# Binding a nanobody to the epsilon chain of ATP synthase: an interface analysis

The target was the epsilon chain of ATP synthase from Alphaproteobacteria, and the binder was a nanobody. Residues in both are numbered sequentially along the chain shown.

Target sequence: MSDLIKINIVTPLELLKSKETKMSVLPGSEGDLGVMSRHTPLMTLLNRGVIKLFDENNSLSDKIAVDGGVADISEEGITVLSERAEIIGSNSSNKQILEEKINDLNLKLKKPEIAEDKTLKDELEFLNFVLEKSN

Starting nanobody sequence: EVQLVESGGGLVQAGGSLRLSCVASGITLSNRALAWYRQPPGNERDWVATIYEKISLYADSVKGRFTVSRDNAKNTLYLQMNSLEPEDTATYYCWDPQNKIWGQGTLVTVSS

The predicted pose of the binder on its target:
């Protein structure tokens, strides 16, 4: 019998992560929430934060940044729905891609007609959060 | 084979309402996230709304005016659009982020 629970992390554009985990720690609006198999069904809001996935050896296997959202916990698994999410990697190529995205957004926001675009400002703030957590 | 087919688009006056449908085949809607996007003329596709079970998220530009819902018995996703504005003119698409499948789109034109 498996003591693993499936987590799916979904953004509007993609299924960002799908994995069997021993435990998932979610940045719940009322505090971090550790979820394992057979957790009581629960639906909770998420803060901007980092989802941490732990493998069957209780080792941290993945970190995923989310910018708010909702988590639905059921007997079938965990689904996270977030407008913005990024896999946090530590290698230099992942960091470089992230910095290029940030630079592109900063250039776009220098244009007067775009400088007040809330969506782009929110994305930039989130990517800076991701970069901070990559260190 | 997974298919998504939108319908319900048309011409509507500003301030009016319209309800779009997206009929899915090859999948069931339960335990699945599905999204609405729109593509204004000459622009890229913009996210509108996403639904998973009873949970929905909306782009800021449509909050309070649009409601996404579903009917599992009909395998259909809906987008109720109220208080329509000319800026809402676009081709509206249904999107399955898990299978990466788009519908064909349905055109909504909002006249002033």
């Amino acid at each position: 019998m498996s003591d693993l629970i499936k987590i799916n992390i979904v953004t509007p554009l993609e299924l960002l992560k799908s994995k069997e985990t021993k435990m998932s720690v979610l940045p719940g609006s009322e505090g971090d929430l550790g979820v394992m198999s057979r957790h009581t069904p629960l639906m909770t809001l998420l803060n901007r934060g980092v989802i941490k996935l732990f493998d069957e050896n209780n080792s941290l296997s993945d970190k995923i940044a989310v910018d708010g959202g909702v988590a639905d916990i059921s007997e079938e698994g965990i689904t996270v729905l977030s407008e913005r999410a990024e896999i946090i990697g530590s290698n230099s190529s992942n960091k470089q891609i992230l910095e290029e995205k940030i630079n592109d957004l900063n250039l776009k926001l220098k244009k007067p007609e775009i400088a007040e675009d809330k969506t782009l400002k929110d994305e930039l703030e989130f990517l800076n959060f991701v970069l901070e957590k990559s260190n | 084979e997974v298919q998504l087919v939108e319908s319900g688009g048309g011409l509507v006056q500003a301030g009016g309402s319209l309800r779009l449908s997206c009929v899915a085949s090859g999948i069931t809607l339960s335990n699945r996230a599905l999204a609405w996007y729109r593509q204004p003329p000459g622009n890229e596709r913009d996210w509108v709304a996403t639904i998973y079970e009873k949970i929905s998220l909306y782009a800021d530009s449509v909050k309070g005016r649009f409601t996404v819902s579903r009917d599992n018995a009909k395998n259909t996703l809906y987008l109720q659009m109220n208080s329509l504005e000319p800026e809402d003119t676009a081709t509206y698409y249904c999107w399955d982020p898990q299978n990466k499948i788009w519908g064909q789109g349905t055109l909504v034109t909002v006249s002033s």

All structures and binding effects reported here were computed, not measured; they are plausible, but remain predictions.

## The CDR2 loop

The first step was Lys54Arg, in CDR2 of the binder. Lys54 had made no steady contact with the target. Given Lys54Arg, the variant was expected to surpass the running best in binding the target, by a plain margin, and it was carried forward. In the model, Arg54 packed against target Met43 and formed a salt bridge with target Asp72. The likely reason is charge pairing, with the larger arginine side chain engaging an acid that the lysine had not.

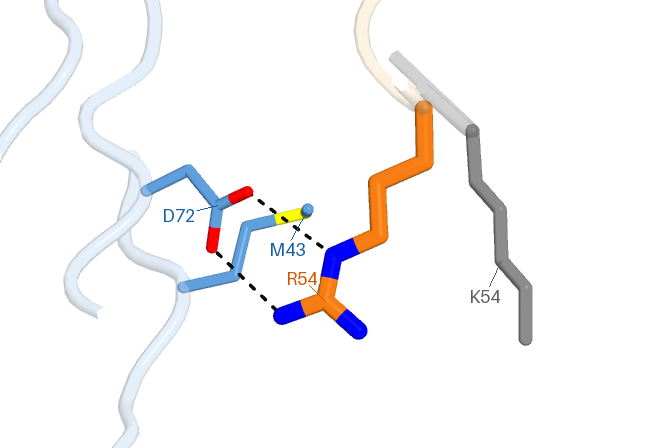
Close-up of Lys54Arg, with target residues Met43 and Asp72. Here and below, any dashes link polar atoms that lie close in one sampled model; the text follows the consensus of the predictions, so the two can differ.

The next step joined two neighbouring CDR2 mutations, Leu57Gly/Tyr58Leu. Leu57 had packed against target Leu81 and Ser82, while Tyr58 had no steady contact. Summary for Leu57Gly/Tyr58Leu: a large predicted setback, and the running best was kept. The model could not place either new residue reliably. Glycine has no side chain with which to replace leucine's nonpolar packing, which may have contributed, but the two mutations were not separated.

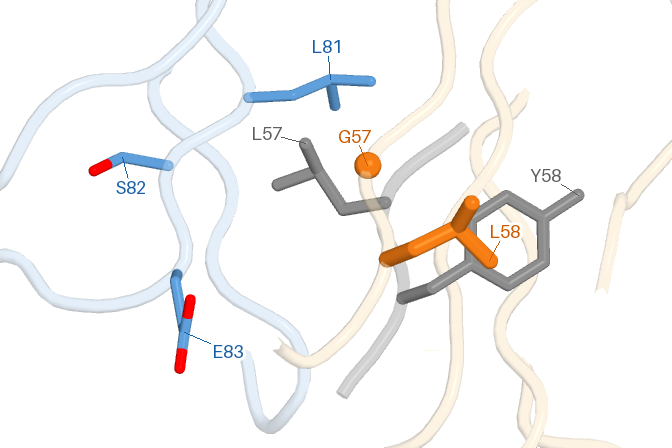
Close-up of Leu57Gly/Tyr58Leu, with target residues Leu81, Ser82 and Glu83.

## Small residues of CDR1 and the tip of CDR3

Ala35Tyr was the following step. Ala35, in CDR1, had made only slight contact with target Pro12. Binding to the target was predicted to be strongly diminished by Ala35Tyr, so the running best did not change. No dependable position for Tyr35 emerged, and its contacts are therefore unknown. A plausible cause is size: tyrosine is far bulkier than alanine.

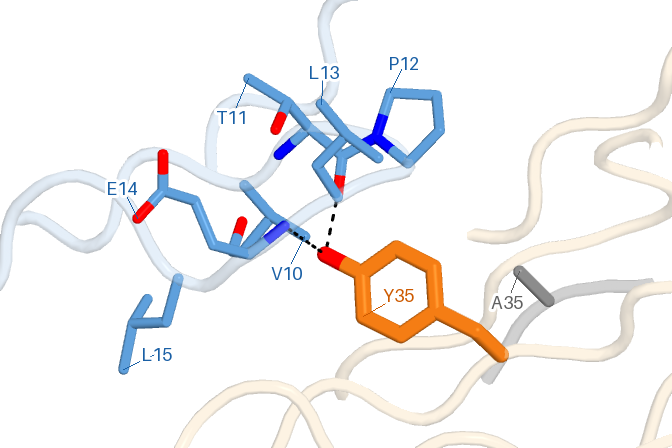
Close-up of Ala35Tyr, with target residues Val10 to Leu15.

Ala33Val/Pro97Phe then paired a CDR1 mutation with one in CDR3. Ala33 had lightly touched target Val10, and Pro97 had packed against target Glu14. With Ala33Val/Pro97Phe in place, the target was predicted to be engaged far worse than by the running best, which was retained. Neither new side chain was placed with confidence. Both mutations added bulk, which may have been poorly accommodated, but the result does not show which one mattered more.

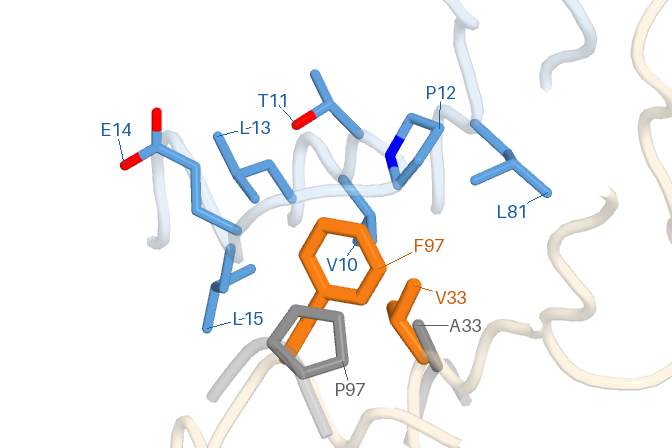
Close-up of Ala33Val/Pro97Phe, laid onto the earlier design's pose, with target residues Val10 to Leu15 and Leu81.

Pro97Asp tested the CDR3 position alone, again starting from a proline packed against target Glu14. Given Pro97Asp, the variant was expected to fall far short of the running best in binding the target, and it was not carried forward. The modelled position of Asp97 was too uncertain to assign contacts. Introducing a negative charge where proline had met an acidic target residue is a likely source of the loss.

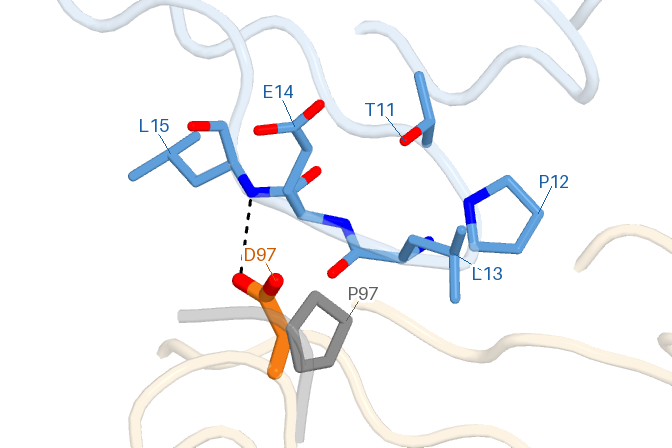
Close-up of Pro97Asp, with target residues Thr11 to Leu15.

Ala35Phe returned to the CDR1 alanine that had slight contact with target Pro12. Summary for Ala35Phe: a large predicted setback, leaving the running best as it was. Phe35 also lacked a trustworthy placement. Since phenylalanine lacks tyrosine's hydroxyl, the shared feature of the two variants at this position is a large aromatic ring, which points again to size.

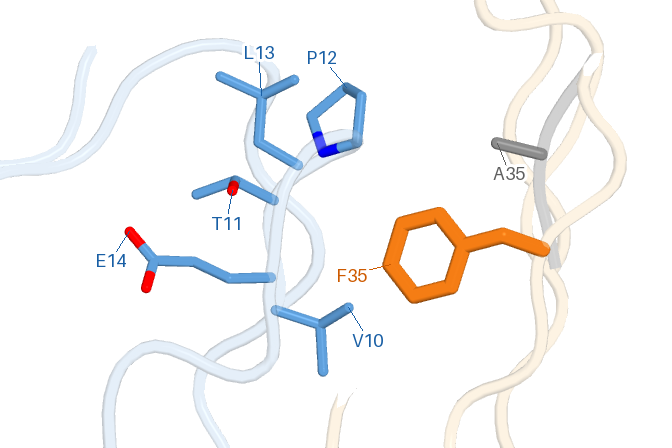
Close-up of Ala35Phe, with target residues Val10 to Glu14.

## The outer part of CDR1

The next step was Asn31Asp/Leu34Met, both in CDR1. Asn31 had grazed target Glu76, and Leu34 had no steady contact. Binding to the target was predicted to be plainly enhanced by Asn31Asp/Leu34Met, and the pair joined the running best. Neither new residue made a steady contact. The modelled gains lay instead at the binder's Tyr52, which now packed against target Asn8 and Val10 and hydrogen-bonded to Asn8. The direct contacts of the mutated residues do not explain the improvement, nor can it be credited to either one.

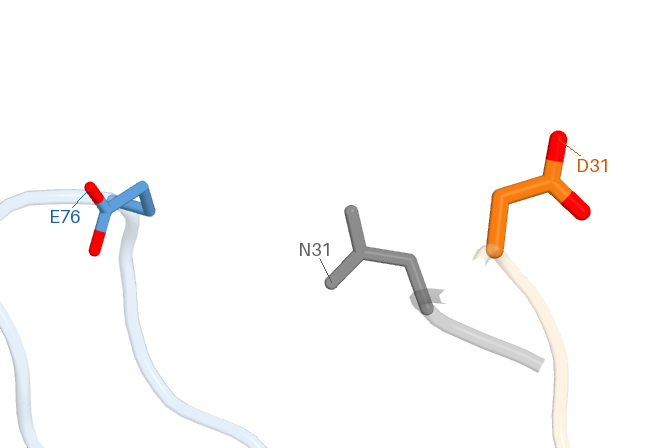
Close-up of Asn31Asp, with target residue Glu76.

## CDR2 and its partners in CDR3

Arg54Leu/Gln98Ser combined a CDR2 mutation with a CDR3 mutation. Arg54 had packed against target Met43 and bridged to Asp72; Gln98 had packed against target Leu15. With Arg54Leu/Gln98Ser in place, the target was predicted to be engaged far worse than by the running best, which stood. Leu54 kept only a slight contact with Met43, and Ser98 only a slight one with Leu15. Binder Pro97 also lost its packing on target Pro12, although Tyr52 gained packing on Leu81. Uncharged leucine cannot form the salt bridge, a probable part of the loss.

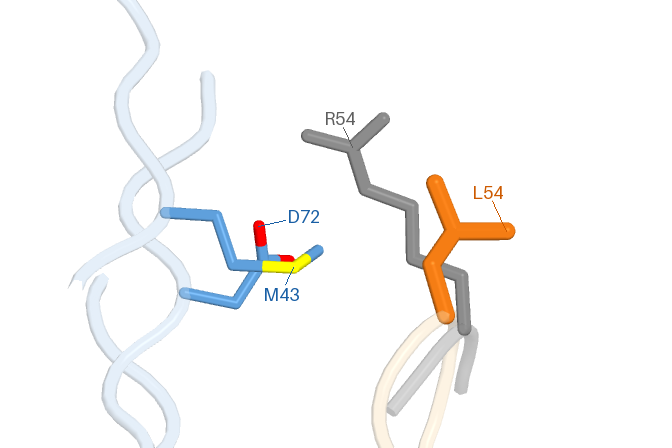
Close-up of Arg54Leu, with target residues Met43 and Asp72.

Tyr52Arg/Arg54Trp changed two CDR2 positions. Tyr52 had packed against target Asn8, Val10 and Thr79 and hydrogen-bonded to Asn8, while Arg54 had packed against Met43 and bridged to Asp72. Given Tyr52Arg/Arg54Trp, the variant was expected to fall far short of the running best in binding the target, and it was set aside. Arg52 retained packing on Asn8 and Thr79 and hydrogen-bonded to Thr79, but lost Val10. Trp54 packed against Met43 and Asp72 and hydrogen-bonded to Asp72. Elsewhere, binder Tyr37 gained a hydrogen bond to the backbone of Pro12, and Pro97 lost packing on that residue. Replacing the salt bridge with an uncharged contact may have been costly, though the pair leaves the cause unresolved.

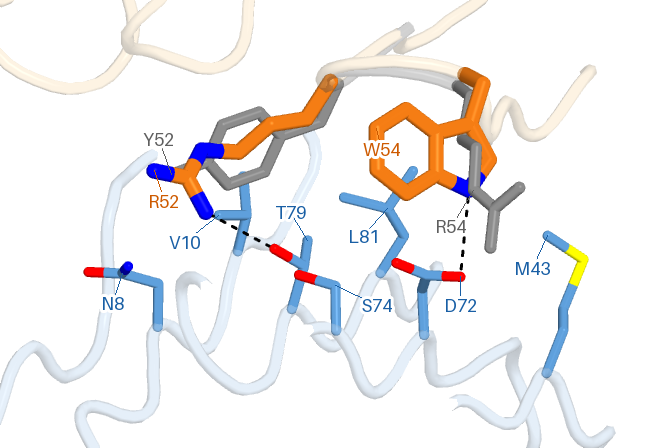
Close-up of Tyr52Arg/Arg54Trp, with target residues Asn8, Val10, Met43, Asp72, Ser74, Thr79 and Leu81.

Arg54Lys/Leu57Ser followed. Arg54 still packed against target Met43 and bridged to Asp72, and Leu57 packed against Leu81 and Ser82. Summary for Arg54Lys/Leu57Ser: a large predicted setback, with no change to the running best. Neither replacement had a reliable modelled position. Serine is smaller and more polar than leucine, so weaker nonpolar packing is one possible reason; the contribution of Lys54 cannot be separated from it.

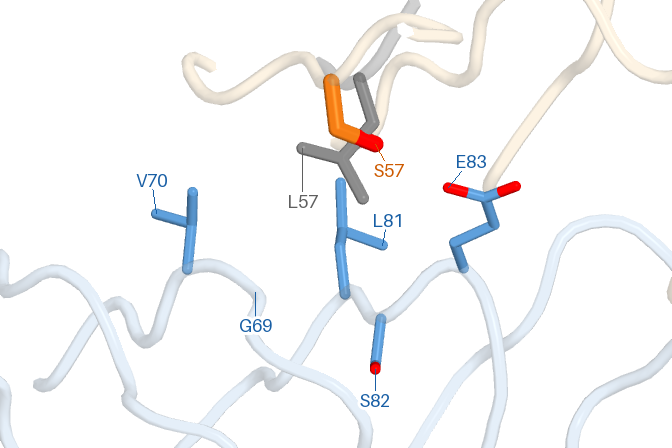
Close-up of Leu57Ser, with target residues Gly69, Val70, Leu81, Ser82 and Glu83.

Ile55Ala/Pro97Ala shortened one side chain in CDR2 and replaced the proline in CDR3. Ile55 had packed against target Met43, Val70, Thr79 and Leu81; Pro97 had packed against Pro12 and Glu14. Binding to the target was predicted to be plainly enhanced by Ile55Ala/Pro97Ala, and both mutations were carried forward. Ala55 kept only Leu81, and Ala97 only Glu14. Fewer contacts accompanied a better prediction, so the contacts do not explain the gain, and its source within the pair remains open.

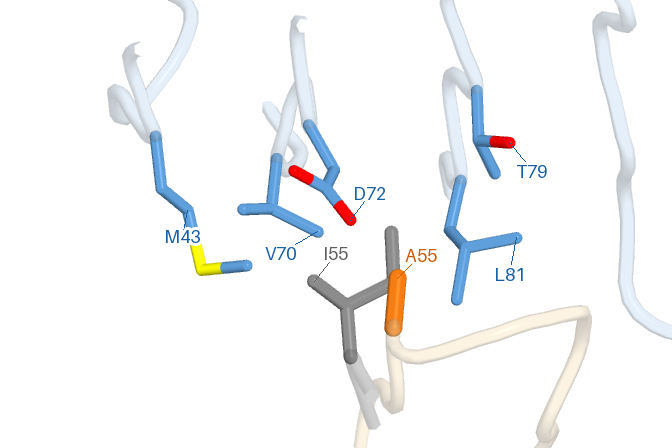
Close-up of Ile55Ala, with target residues Met43, Val70, Asp72, Thr79 and Leu81.

Tyr52Leu was examined alone. Tyr52 had packed against target Asn8, Val10 and Thr79. With Tyr52Leu in place, the target was predicted to be engaged far worse than by the running best, which remained in force. Leu52 retained packing only on Thr79. Leucine lacks tyrosine's broad aromatic surface, a likely reason for the lost contacts and the weaker prediction.

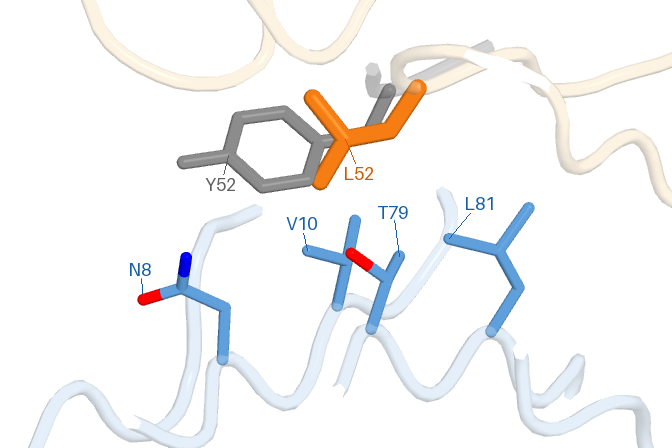
Close-up of Tyr52Leu, with target residues Asn8, Val10, Thr79 and Leu81.

## CDR3 and the edge of CDR1

Trp95Val/Ala97Tyr altered two CDR3 positions. The side chain of Trp95 had hydrogen-bonded to the backbone of target Pro12 and Leu13 and packed against Leu13, while Ala97 had packed against Glu14. Given Trp95Val/Ala97Tyr, the variant was expected to fall far short of the running best in binding the target, and it was not adopted. Neither new side chain could be located confidently. Valine's side chain cannot hydrogen-bond, so the loss of tryptophan's polar contact is a reasonable partial explanation, with the effect of Tyr97 unresolved.

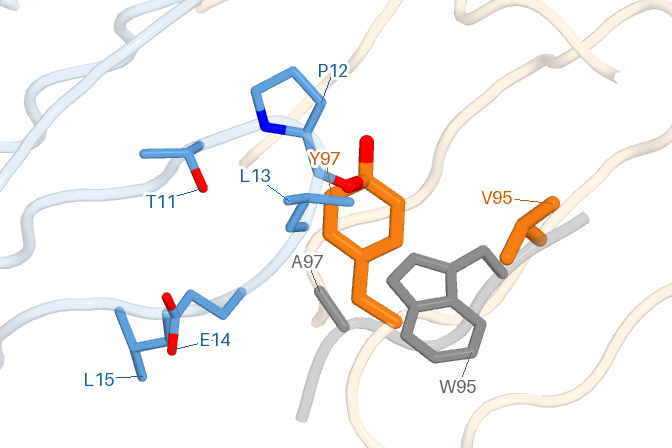
Close-up of Trp95Val/Ala97Tyr, with target residues Thr11 to Leu15.

Arg32His/Gln98Thr paired CDR1 with CDR3. Arg32 had no steady target contact, and Gln98 packed against target Leu15. Summary for Arg32His/Gln98Thr: predicted to be a neutral change, so the running best was retained. His32 also made no steady contact, and Thr98 touched Leu15 only lightly. The modest packing at position 98 may therefore contribute little, although offsetting effects within the pair cannot be excluded.

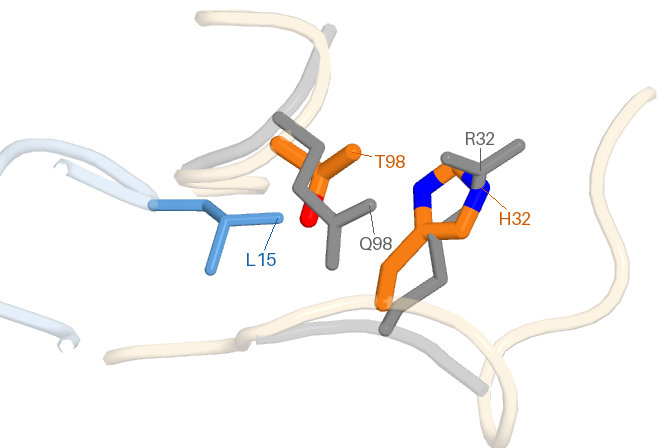
Close-up of Arg32His/Gln98Thr, with target residue Leu15.

## CDR2 and CDR1 revisited

Tyr52Phe/Ala55Pro brought together two CDR2 mutations. Tyr52 had packed against target Asn8, Val10 and Thr79, and Ala55 against Leu81. Binding to the target was predicted to be plainly diminished by Tyr52Phe/Ala55Pro, and the running best was unchanged. Phe52 kept all three packing contacts, while Pro55 packed against Asp72, Thr79 and Leu81. The contacts were preserved or extended, so they do not account for the decline.

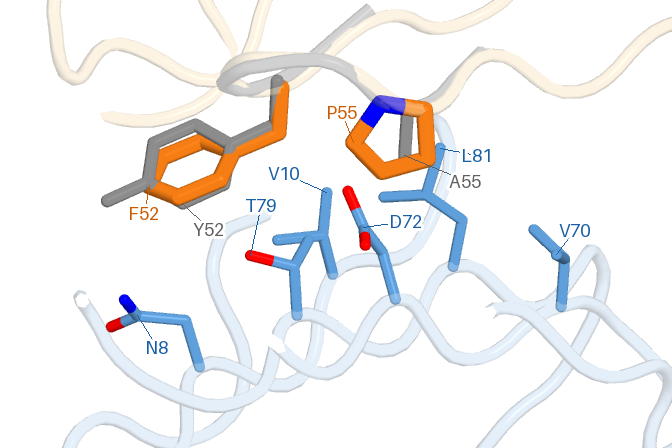
Close-up of Tyr52Phe/Ala55Pro, with target residues Asn8, Val10, Val70, Asp72, Thr79 and Leu81.

Ala33Phe/Arg54Leu joined CDR1 to CDR2. Ala33 had packed against target Val10, and Arg54 had formed a salt bridge with Asp72. With Ala33Phe/Arg54Leu in place, the target was predicted to be engaged far worse than by the running best, which was kept. Both replacements lacked a dependable placement. Loss of the charged partner for Asp72 may have contributed, as may the added bulk at position 33; the pair does not distinguish them.

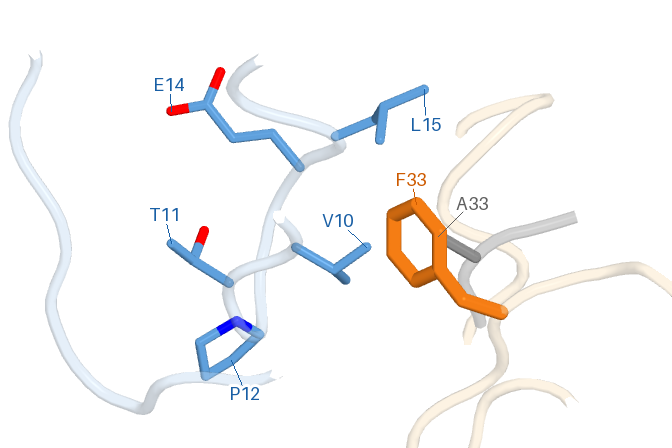
Close-up of Ala33Phe, with target residues Val10, Thr11, Pro12, Glu14 and Leu15.

## The final interface

The overall best design carried Asn31Asp, Leu34Met, Lys54Arg, Ile55Ala and Pro97Ala, and was predicted to bind far better than the starting nanobody.

Final nanobody sequence: EVQLVESGGGLVQAGGSLRLSCVASGITLSDRAMAWYRQPPGNERDWVATIYERASLYADSVKGRFTVSRDNAKNTLYLQMNSLEPEDTATYYCWDAQNKIWGQGTLVTVSS

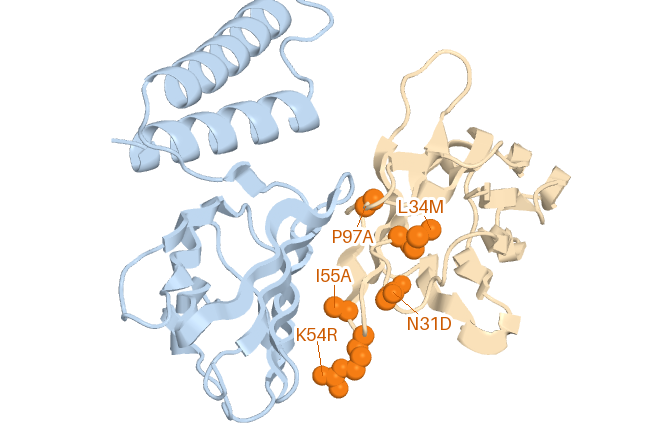
The whole final complex, with the target in pale blue, the binder in pale orange and the side chains that differ from the start as orange spheres.

## What this target wants from a binder

The predictions favor arginine at binder position 54, where its positive charge meets target Asp72. Position 52 favors tyrosine over leucine for packing against Asn8, Val10 and Thr79; phenylalanine kept those contacts but was tested only alongside Ala55Pro, in a weaker variant. Leucine at 57 suits the patch formed by Leu81 and Ser82, and tryptophan at 95 suits Pro12 and Leu13 through packing and side-chain hydrogen bonding, though both positions were tested only in pairs.

Position 35 favors a small residue, and large aromatic rings there are best avoided. Alanine at 33 is the cautious choice, since larger residues appeared only in losing pairs. At 97, beside Glu14, an acid is disfavored; alanine served well in the final design, while larger aromatics failed in combination. Position 55 accepted alanine, but the value of that change is not isolated. Position 98 appears more tolerant, as threonine was neutral alongside Arg32His. More contact was not always predicted to be better: charge, size and nonpolar fit at these positions deserve more weight than the number of residues touched.